Biochemist: What are the two sequences?

Structural biologist: The target is a TlpA family protein disulfide reductase from Alphaproteobacteria, possibly just one domain of it: MARFKLAAPRKPMPDLEFLDADDKPMHLADLTGKVRLINLWATWCAPCVKEMPSLDRLQAALPKDQFLVLPISLDGPSKAKVAPFYRERKLDHLGIYFDKGRKAMSVLDVSLLPTSILVDRGGREVGRLEGDADWDAPEAIALIKAAM

The starting design is an 84-residue minibinder: GLRRIIRRLRRAMERYIEDPEDDEVFKRLYDERQAFKKAFKRHVRREGLSEDAYDQIIRDILALIGQPDADAADRYFRRLDRIV

In silico complex, binder last:
């Protein structure tokens, strides 16, 4: 977590339209009330793949009514790659979400994969981390809990 | 050098704009962007340029990805070539 960069001051997140596993549109603005960890990733991104199990364990460790990991895949329109990837790695606690129109990196000002953005209940950016991490490590859980 | 890396990035962006839904084309553009970021950061430091200029150029390239436009990309890369 030493690489986690706190936002000072916290700023409202821009809205992002993305898709759930059933291609249903979702908006970040509609998720107010939960602390969120937005994670931009792709199946071809080795460090993204490396950290995914820790994100799954993080989601399992915290109450779902208060905390949500949002792993938004940049794997284009071929959604068929992502569900088998989840099954093979037994990612049983994470939802599946997709970027729409390759807009997430621009909208969220993200240039490196993976990037994780912590968002408070009110929709403001707490901070972000570029690169992979052990998200179920005690220091990561403490960081998430401090935003809850 | 940096000019060669910019030329590769420009070519990858052109291919992306032609086929923005192809995952291999997008991955190639991503890889060329990482090479550019690394080389350009060294250039900014060597020339004593501001970090704001670096950040803005990265954002400009991301905007072209989010809204593909061949003429806009061509104009942008010509401008980028002149400032390096």
């Amino acid at each position: 977590m030493a690489r986690f960069k706190l936002a000072a001051p916290r700023k409202p997140m821009p809205d992002l339209e993305f898709l759930d596993a059933d291609d249903k549109p979702m908006h970040l603005a509609d998720l107010t009330g939960k602390v969120r960890l937005i994670n931009l990733w792709a199946t071809w991104c080795a460090p993204c793949v490396k950290e995914m199990p820790s994100l799954d364990r993080l989601q399992a460790a915290l109450p779902k009514d208060q905390f949500l990991v949002l792993p938004i895949s940049l794997d284009g329109p071929s959604k068929a790659k992502v569900a088998p990837f989840y099954r093979e790695r037994k990612l049983d606690h994470l939802g599946i979400y997709f970027d729409k129109g390759r807009k997430a990196m621009s909208v969220l000002d993200v240039s490196l994969l993976p990037t994780s953005i912590l968002v408070d209940r009110g929709g403001r950016e707490v901070g972000r981390l570029e690169g992979d991490a052990d998200w179920d490590a005690p220091e990561a859980i403490a960081l998430i809990k401090a935003a809850m | 050098g940096l000019r060669r890396i910019i030329r590769r990035l420009r070519r990858a962006m052109e291919r992306y704009i032609e086929d923005p839904e192809d995952d291999e084309v997008f991955k190639r553009l991503y890889d060329e962007r990482q090479a550019f970021k690394k080389a350009f950061k060294r250039h900014v430091r060597r020339e004593g340029l501001s970090e704001d200029a670096y950040d803005q150029i990265i954002r400009d390239i991301l905007a072209l990805i989010g809204q593909p436009d061949a003429d806009a990309a061509d104009r942008y890369f010509r401008r980028l070539d002149r400032i390096v």

Biochemist: And the site?

Structural biologist: It is mostly loops, including the target's W44, L74 to P77, R102 and D109 to L113, with K81, K103, M105 and S106 in helices. The binder's helix 2 lays F26, K27 and Y30 against target W44, while its D23 pairs with target K81 and R102. Helix 3 meets target K103, S106, D109 and S111. Every structure and effect here comes from computation rather than experiment.

Biochemist: The starting design is our parent. What does R59D, in helix 3, do?

Structural biologist: It is predicted to be tolerated. The binder trades a salt bridge with target D109 for two neighbouring negative charges, so that bridge seems dispensable. Binder R33 also picks up contacts with target S111 as K37 and L62 lose some. The parent stays.

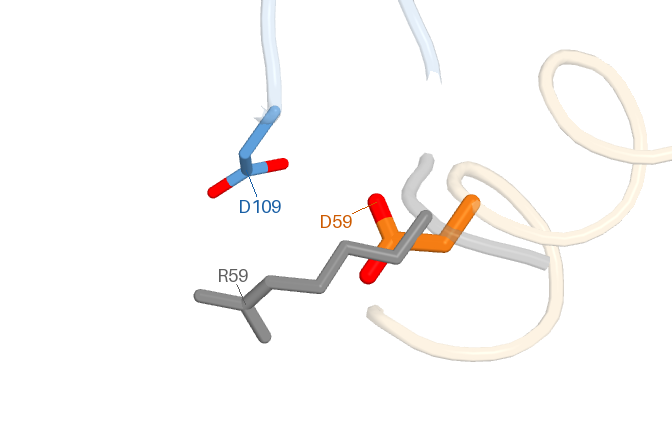
R59D beside target D109, with the old side chain gray, the new one orange and target residues blue. Here and below, any dashes link polar atoms that lie close in one sampled model; the discussion ignores those that don't recur across predictions.

Biochemist: How about F26I in helix 2, with G66P in helix 3?

Structural biologist: Predicted binding is far weaker, and no reliable complex emerges. The parent's F26 rests against target W44, L74 and R102, and its G66 backbone hydrogen-bonds to target K103. Isoleucine may fit poorly in the ring's place, and proline may distort the helix, but their effects can't be separated.

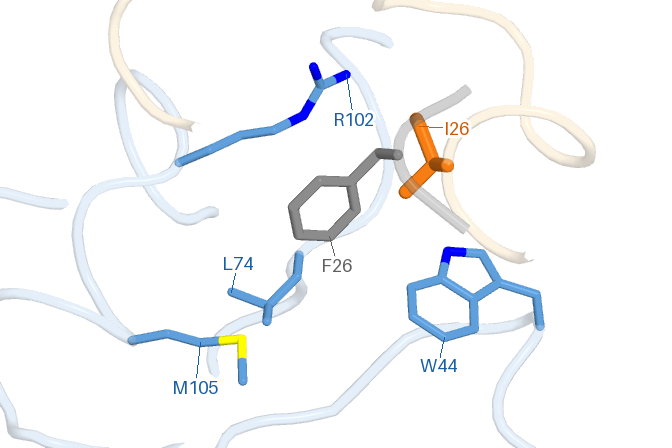
F26I with target W44, L74, R102 and M105.

Biochemist: And D22Q, in the loop before helix 2?

Structural biologist: That is predicted to be harmless. Either side chain only grazes target R102, so the charge probably contributes little.

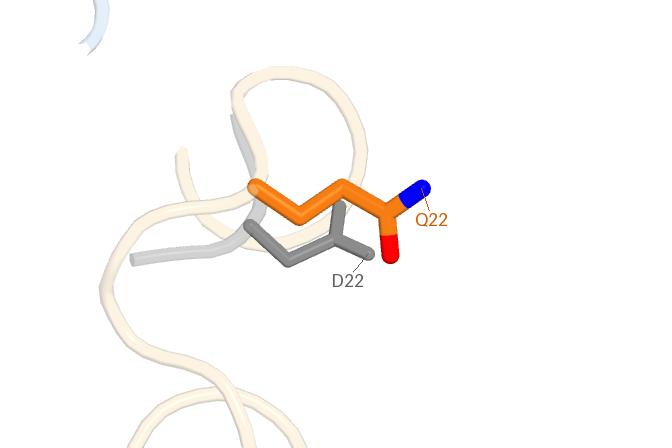
D22Q, with no target residue near enough to draw.

Biochemist: What if Y16A in helix 1 accompanies E21R in the loop?

Structural biologist: The pair is predicted to be very damaging. Position 16 loses its faint contact with target R102, and R21 only brushes target P77 and R102, whereas E21 lay against P77. Binder Q34 and K37 also lose hydrogen bonds to the backbone of target S111. Tyrosine may support the fold, or arginine may be unwelcome near R102.

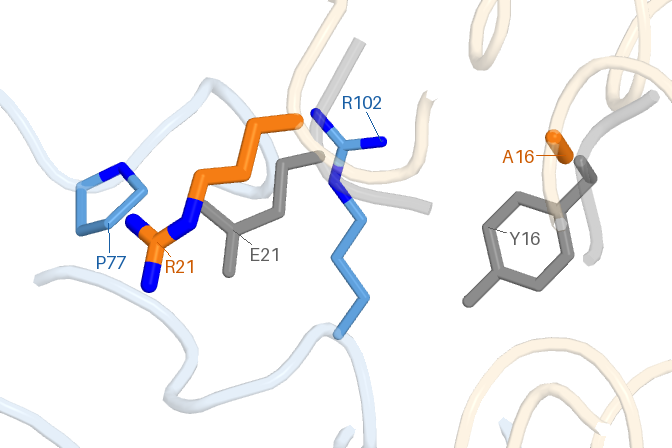
E21R and Y16A with target P77 and R102.

Biochemist: What comes of D23E and K27L, both in helix 2?

Structural biologist: They are predicted to impair binding. L27 still meets target W44. E23 keeps the hydrogen bond to the backbone of target G76, but lacks aspartate's salt bridges to target K81 and R102, and binder E21 leaves target P77. I suspect the longer acid misplaces its charge, though the trial doesn't isolate it.

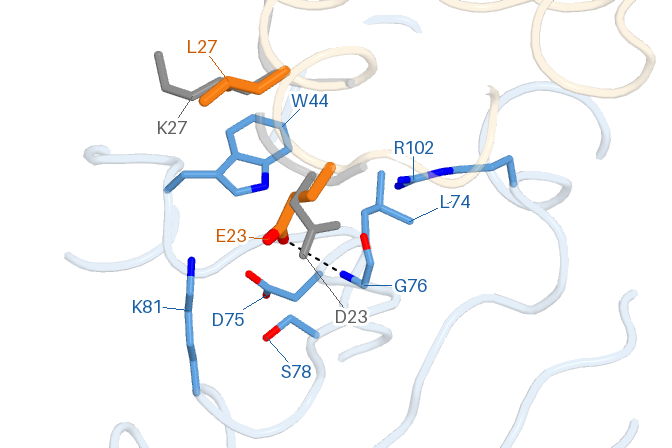
D23E and K27L with target W44, D75, G76, K81 and R102.

Biochemist: Then E21D with K27M?

Structural biologist: Predicted binding is essentially unchanged. D21 still lies against target P77, and M27 against target W44. Methionine can plausibly stand in for the hydrocarbon part of lysine.

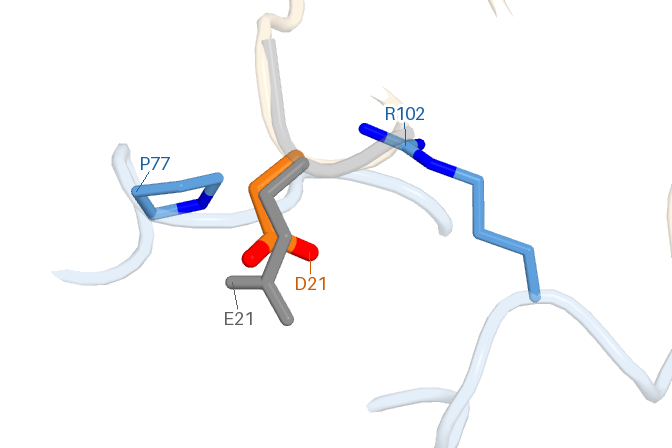
E21D with target P77 and R102.

Biochemist: What about K27P, plus L62V in helix 3?

Structural biologist: Both together are predicted to be tolerated. Proline often disrupts helices, but this one sits early in helix 2 and still touches target W44. V62 keeps leucine's contacts with target S106 and S111 and adds M105. Binder D23 loses its bonds to target G76 and R102, while Y16 gains one to R102, perhaps compensating.

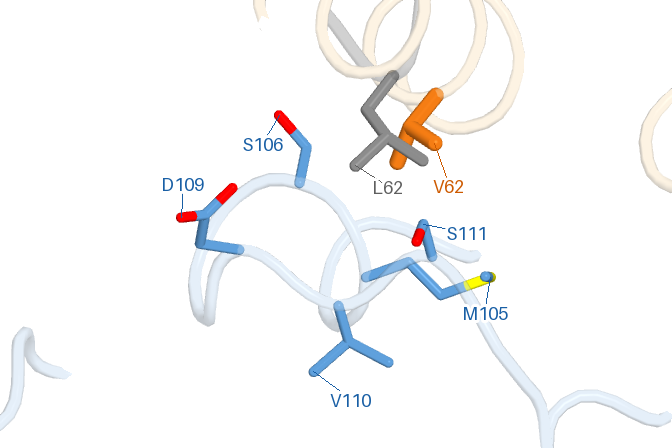
L62V with target M105, S106, D109, V110 and S111.

Biochemist: Does E21A change anything?

Structural biologist: It is predicted to be harmless. Alanine only skims target G76, P77 and R102, so neither glutamate's charge nor its packing against P77 appears essential.

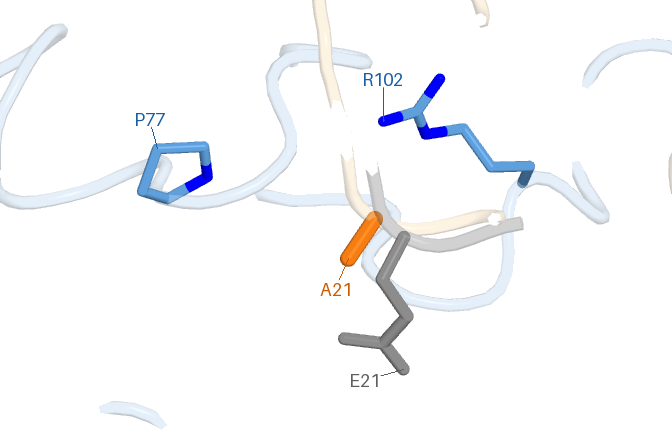
E21A with target P77 and R102.

Biochemist: And L64G, in helix 3?

Structural biologist: Predicted binding is much weaker. Neither residue makes lasting contact with the target, yet binder L62 loses target S106 and G66 loses its hydrogen bond to target K103. Glycine removes hydrophobic bulk and favors flexibility, so it may loosen the helix that presents those residues.

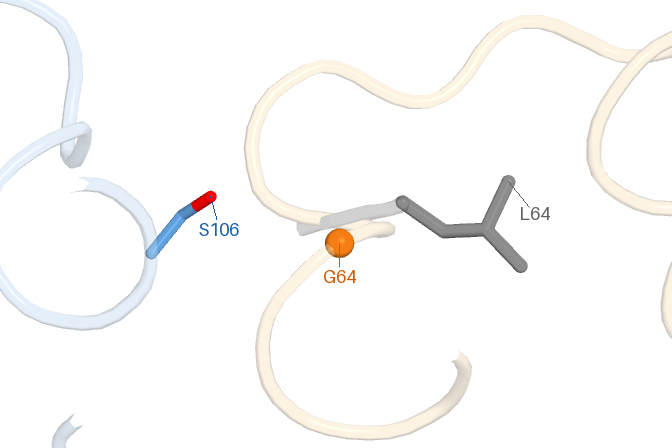
L64G near target S106, with the old binder superposed on the new pose.

Biochemist: How does Q34N in helix 2 fare with G66E?

Structural biologist: The combination is predicted to be very harmful. The shorter N34 loses glutamine's hydrogen bond to the backbone of target S111, as does binder K37. E66 contacts target K103 and S106 and hydrogen-bonds to S106, but the backbone bond to K103 disappears. Short reach at 34 or crowding at 66 could be responsible.

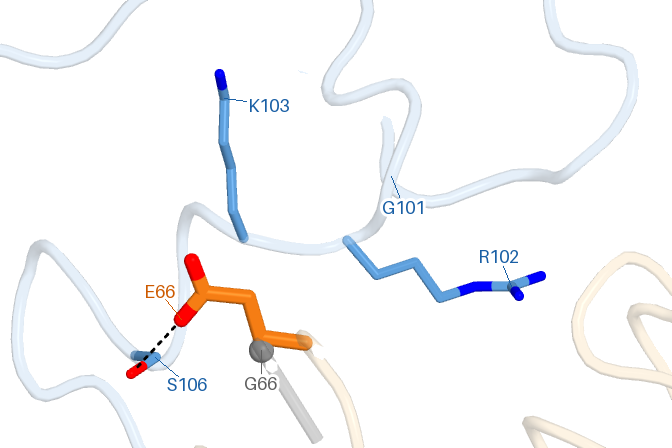
G66E with target G101, R102, K103 and S106.

Biochemist: What does R28N do in helix 2?

Structural biologist: It is predicted to be tolerated. Neither side chain engages the target consistently, and the fold presumably doesn't depend on this arginine.

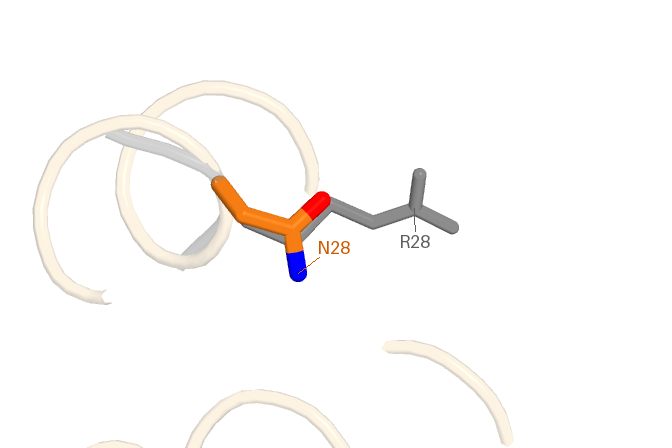
R28N, with no target residue within drawing range.

Biochemist: Suppose E21D comes with L62F.

Structural biologist: Predicted binding stays about level. D21 keeps target P77, and F62 covers target M105 as well as S106 and S111. Binder R33 takes over K37's packing and backbone hydrogen bond at S111. Position 62 seems to accept hydrophobic side chains of quite different sizes.

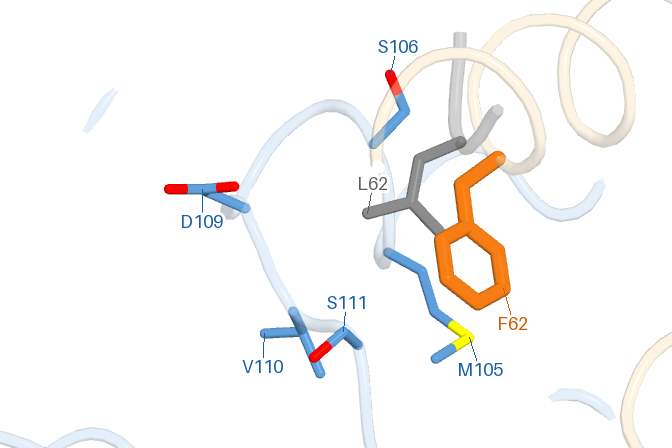
L62F with target M105, S106, D109, V110 and S111.

Biochemist: And E21D alone?

Structural biologist: It is predicted to be harmless, as it was in both pairs. The shorter acid still reaches target P77. Binder Y30 loses touch with target M105 at no evident cost.

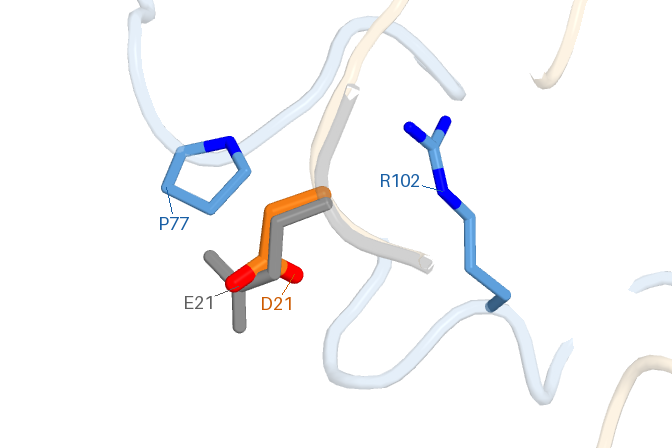
E21D alongside target P77 and R102.

Biochemist: What about R59Q?

Structural biologist: Predicted binding hardly moves. Glutamine gives up the salt bridge and only grazes target D109. Positive, neutral and negative residues all perform similarly here, perhaps because water screens the charges. The starting design remains the parent.

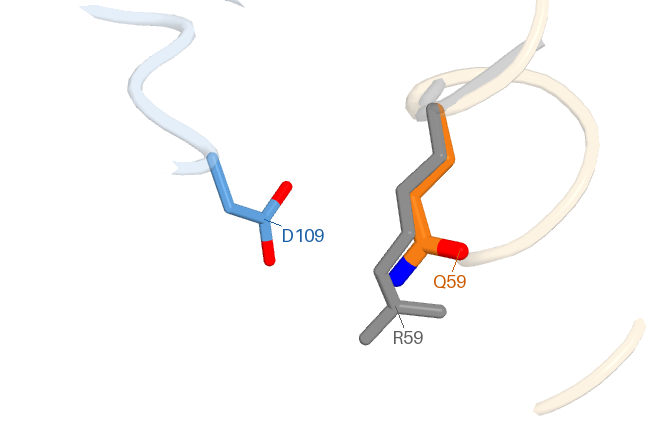
R59Q with target D109.

Biochemist: How does F26D fare?

Structural biologist: It is predicted to be severely damaging, leaving no dependable binding arrangement. This single mutation isolates position 26. The ring lay against target W44, L74 and R102, and a small acid probably can neither fill that largely nonpolar space nor shed its water cheaply.

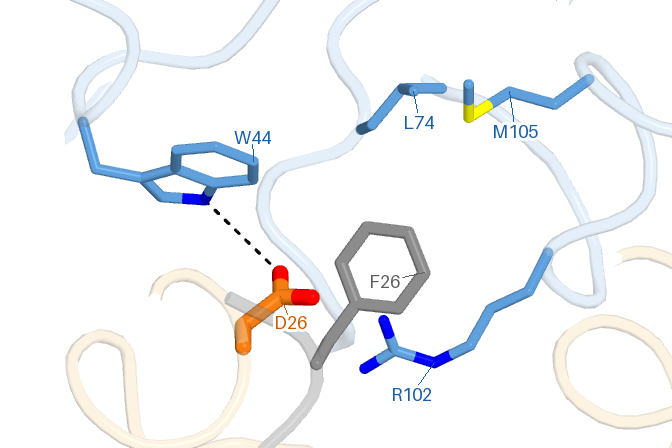
F26D with target W44, L74, R102 and M105.

Biochemist: And D22S together with G66A?

Structural biologist: They are predicted to improve binding, and this becomes the parent. S22 remains at the fringe of target R102, while binder E21 gains a backbone hydrogen bond to it. A66 sets its methyl group against target K103. Alanine may also steady the helix, but neither mutation can take sole credit.

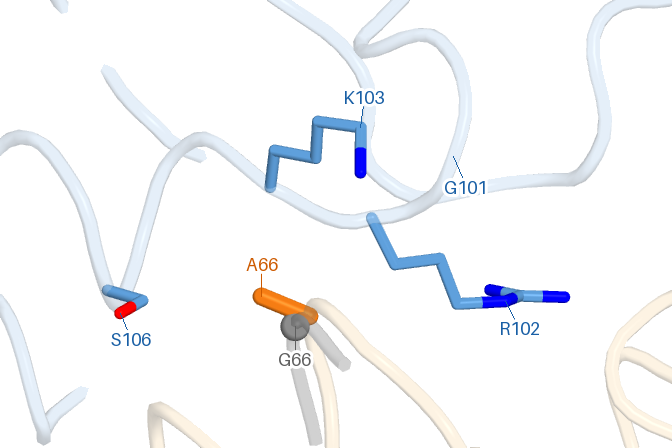
G66A with target G101, R102, K103 and S106.

Biochemist: On that parent, what does R33L in helix 2 do?

Structural biologist: It is predicted to be advantageous, and it is carried forward too. The contacts don't explain why: arginine lay against target M105 in this parent, whereas leucine only brushes target S111. Removing a flexible, charged side chain from the interface edge may help.

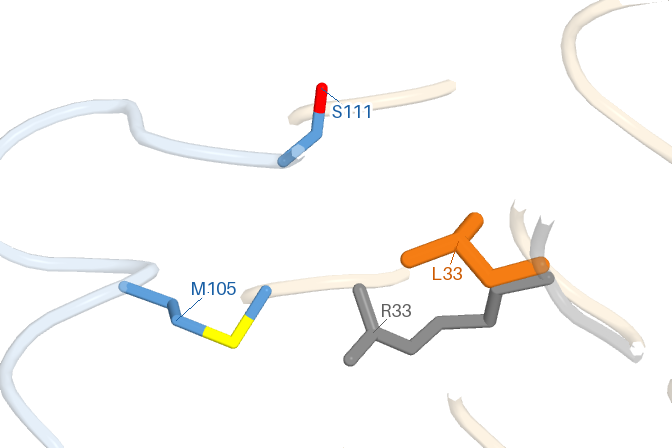
R33L with target M105 and S111.

Biochemist: What happens with F26E and L62S?

Structural biologist: Predicted binding is far weaker, with no trustworthy model of the complex. In the parent, F26 meets target W44, L74 and R102, and L62 meets target M105, S106 and S111. Both become polar. The result resembles F26D, so serine's share is unknown.

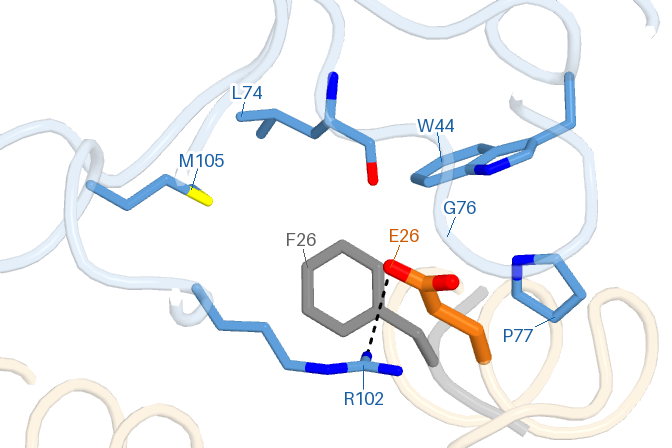
F26E with target W44, L74, G76, P77, R102 and M105.

Biochemist: And S22E?

Structural biologist: It is predicted to be tolerated, and the parent keeps serine. Glutamate, too, makes only glancing contact with target R102. That indifference hints that G66A drove the earlier paired gain, without proving it.

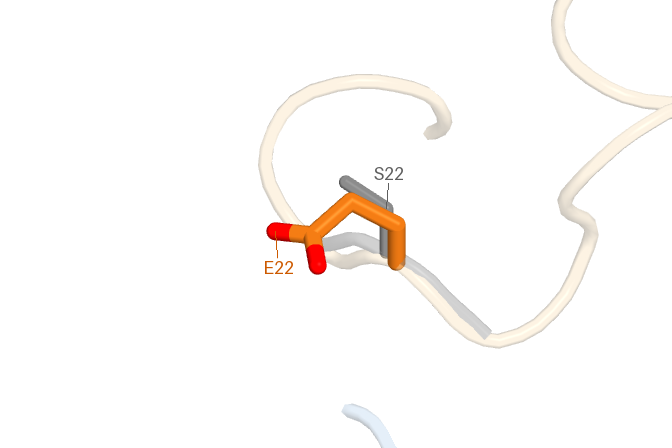
S22E, with no target residue close enough to show.

Biochemist: Which design is best overall?

Structural biologist: The one carrying D22S, G66A and R33L. Its interface is confidently modelled, and its predicted binding is much stronger than at the start: GLRRIIRRLRRAMERYIEDPESDEVFKRLYDELQAFKKAFKRHVRREGLSEDAYDQIIRDILALIAQPDADAADRYFRRLDRIV

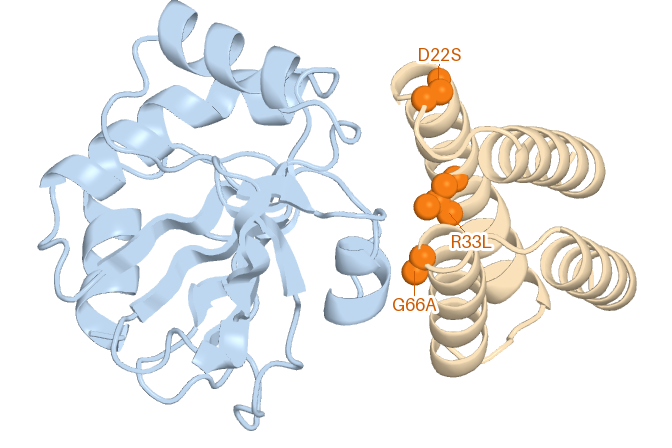
The whole final complex, with the target pale blue, the binder pale orange and side chains that differ from the start as orange spheres.

Biochemist: So what does this target want from a binder?

Structural biologist: The predictions favor phenylalanine at binder position 26, against target W44, L74 and R102. Every design replacing it fares far worse. Alongside it, Y30 covers target W44, M105 and L113, D23 pairs with target K81 and R102, and Q34 and K37 hydrogen-bond to target S111. Y30 and K37 are never mutated, and the case for D23 and Q34 rests on paired mutations.

In helix 3, they favor a hydrophobic residue at 62 and alanine at 66, which in the final design both touches target K103 and keeps the backbone hydrogen bond. Leucine is preferred to arginine at 33. Positions 22, 27, 28 and 59 look permissive, and 21 accepts aspartate or alanine.

They argue against an acid at 26 and against glycine at 64, which matters despite making no lasting target contact. Proline or glutamate at 66, glutamate at 23, asparagine at 34, serine at 62, and Y16A with E21R also deserve caution, although each appears only in a pair.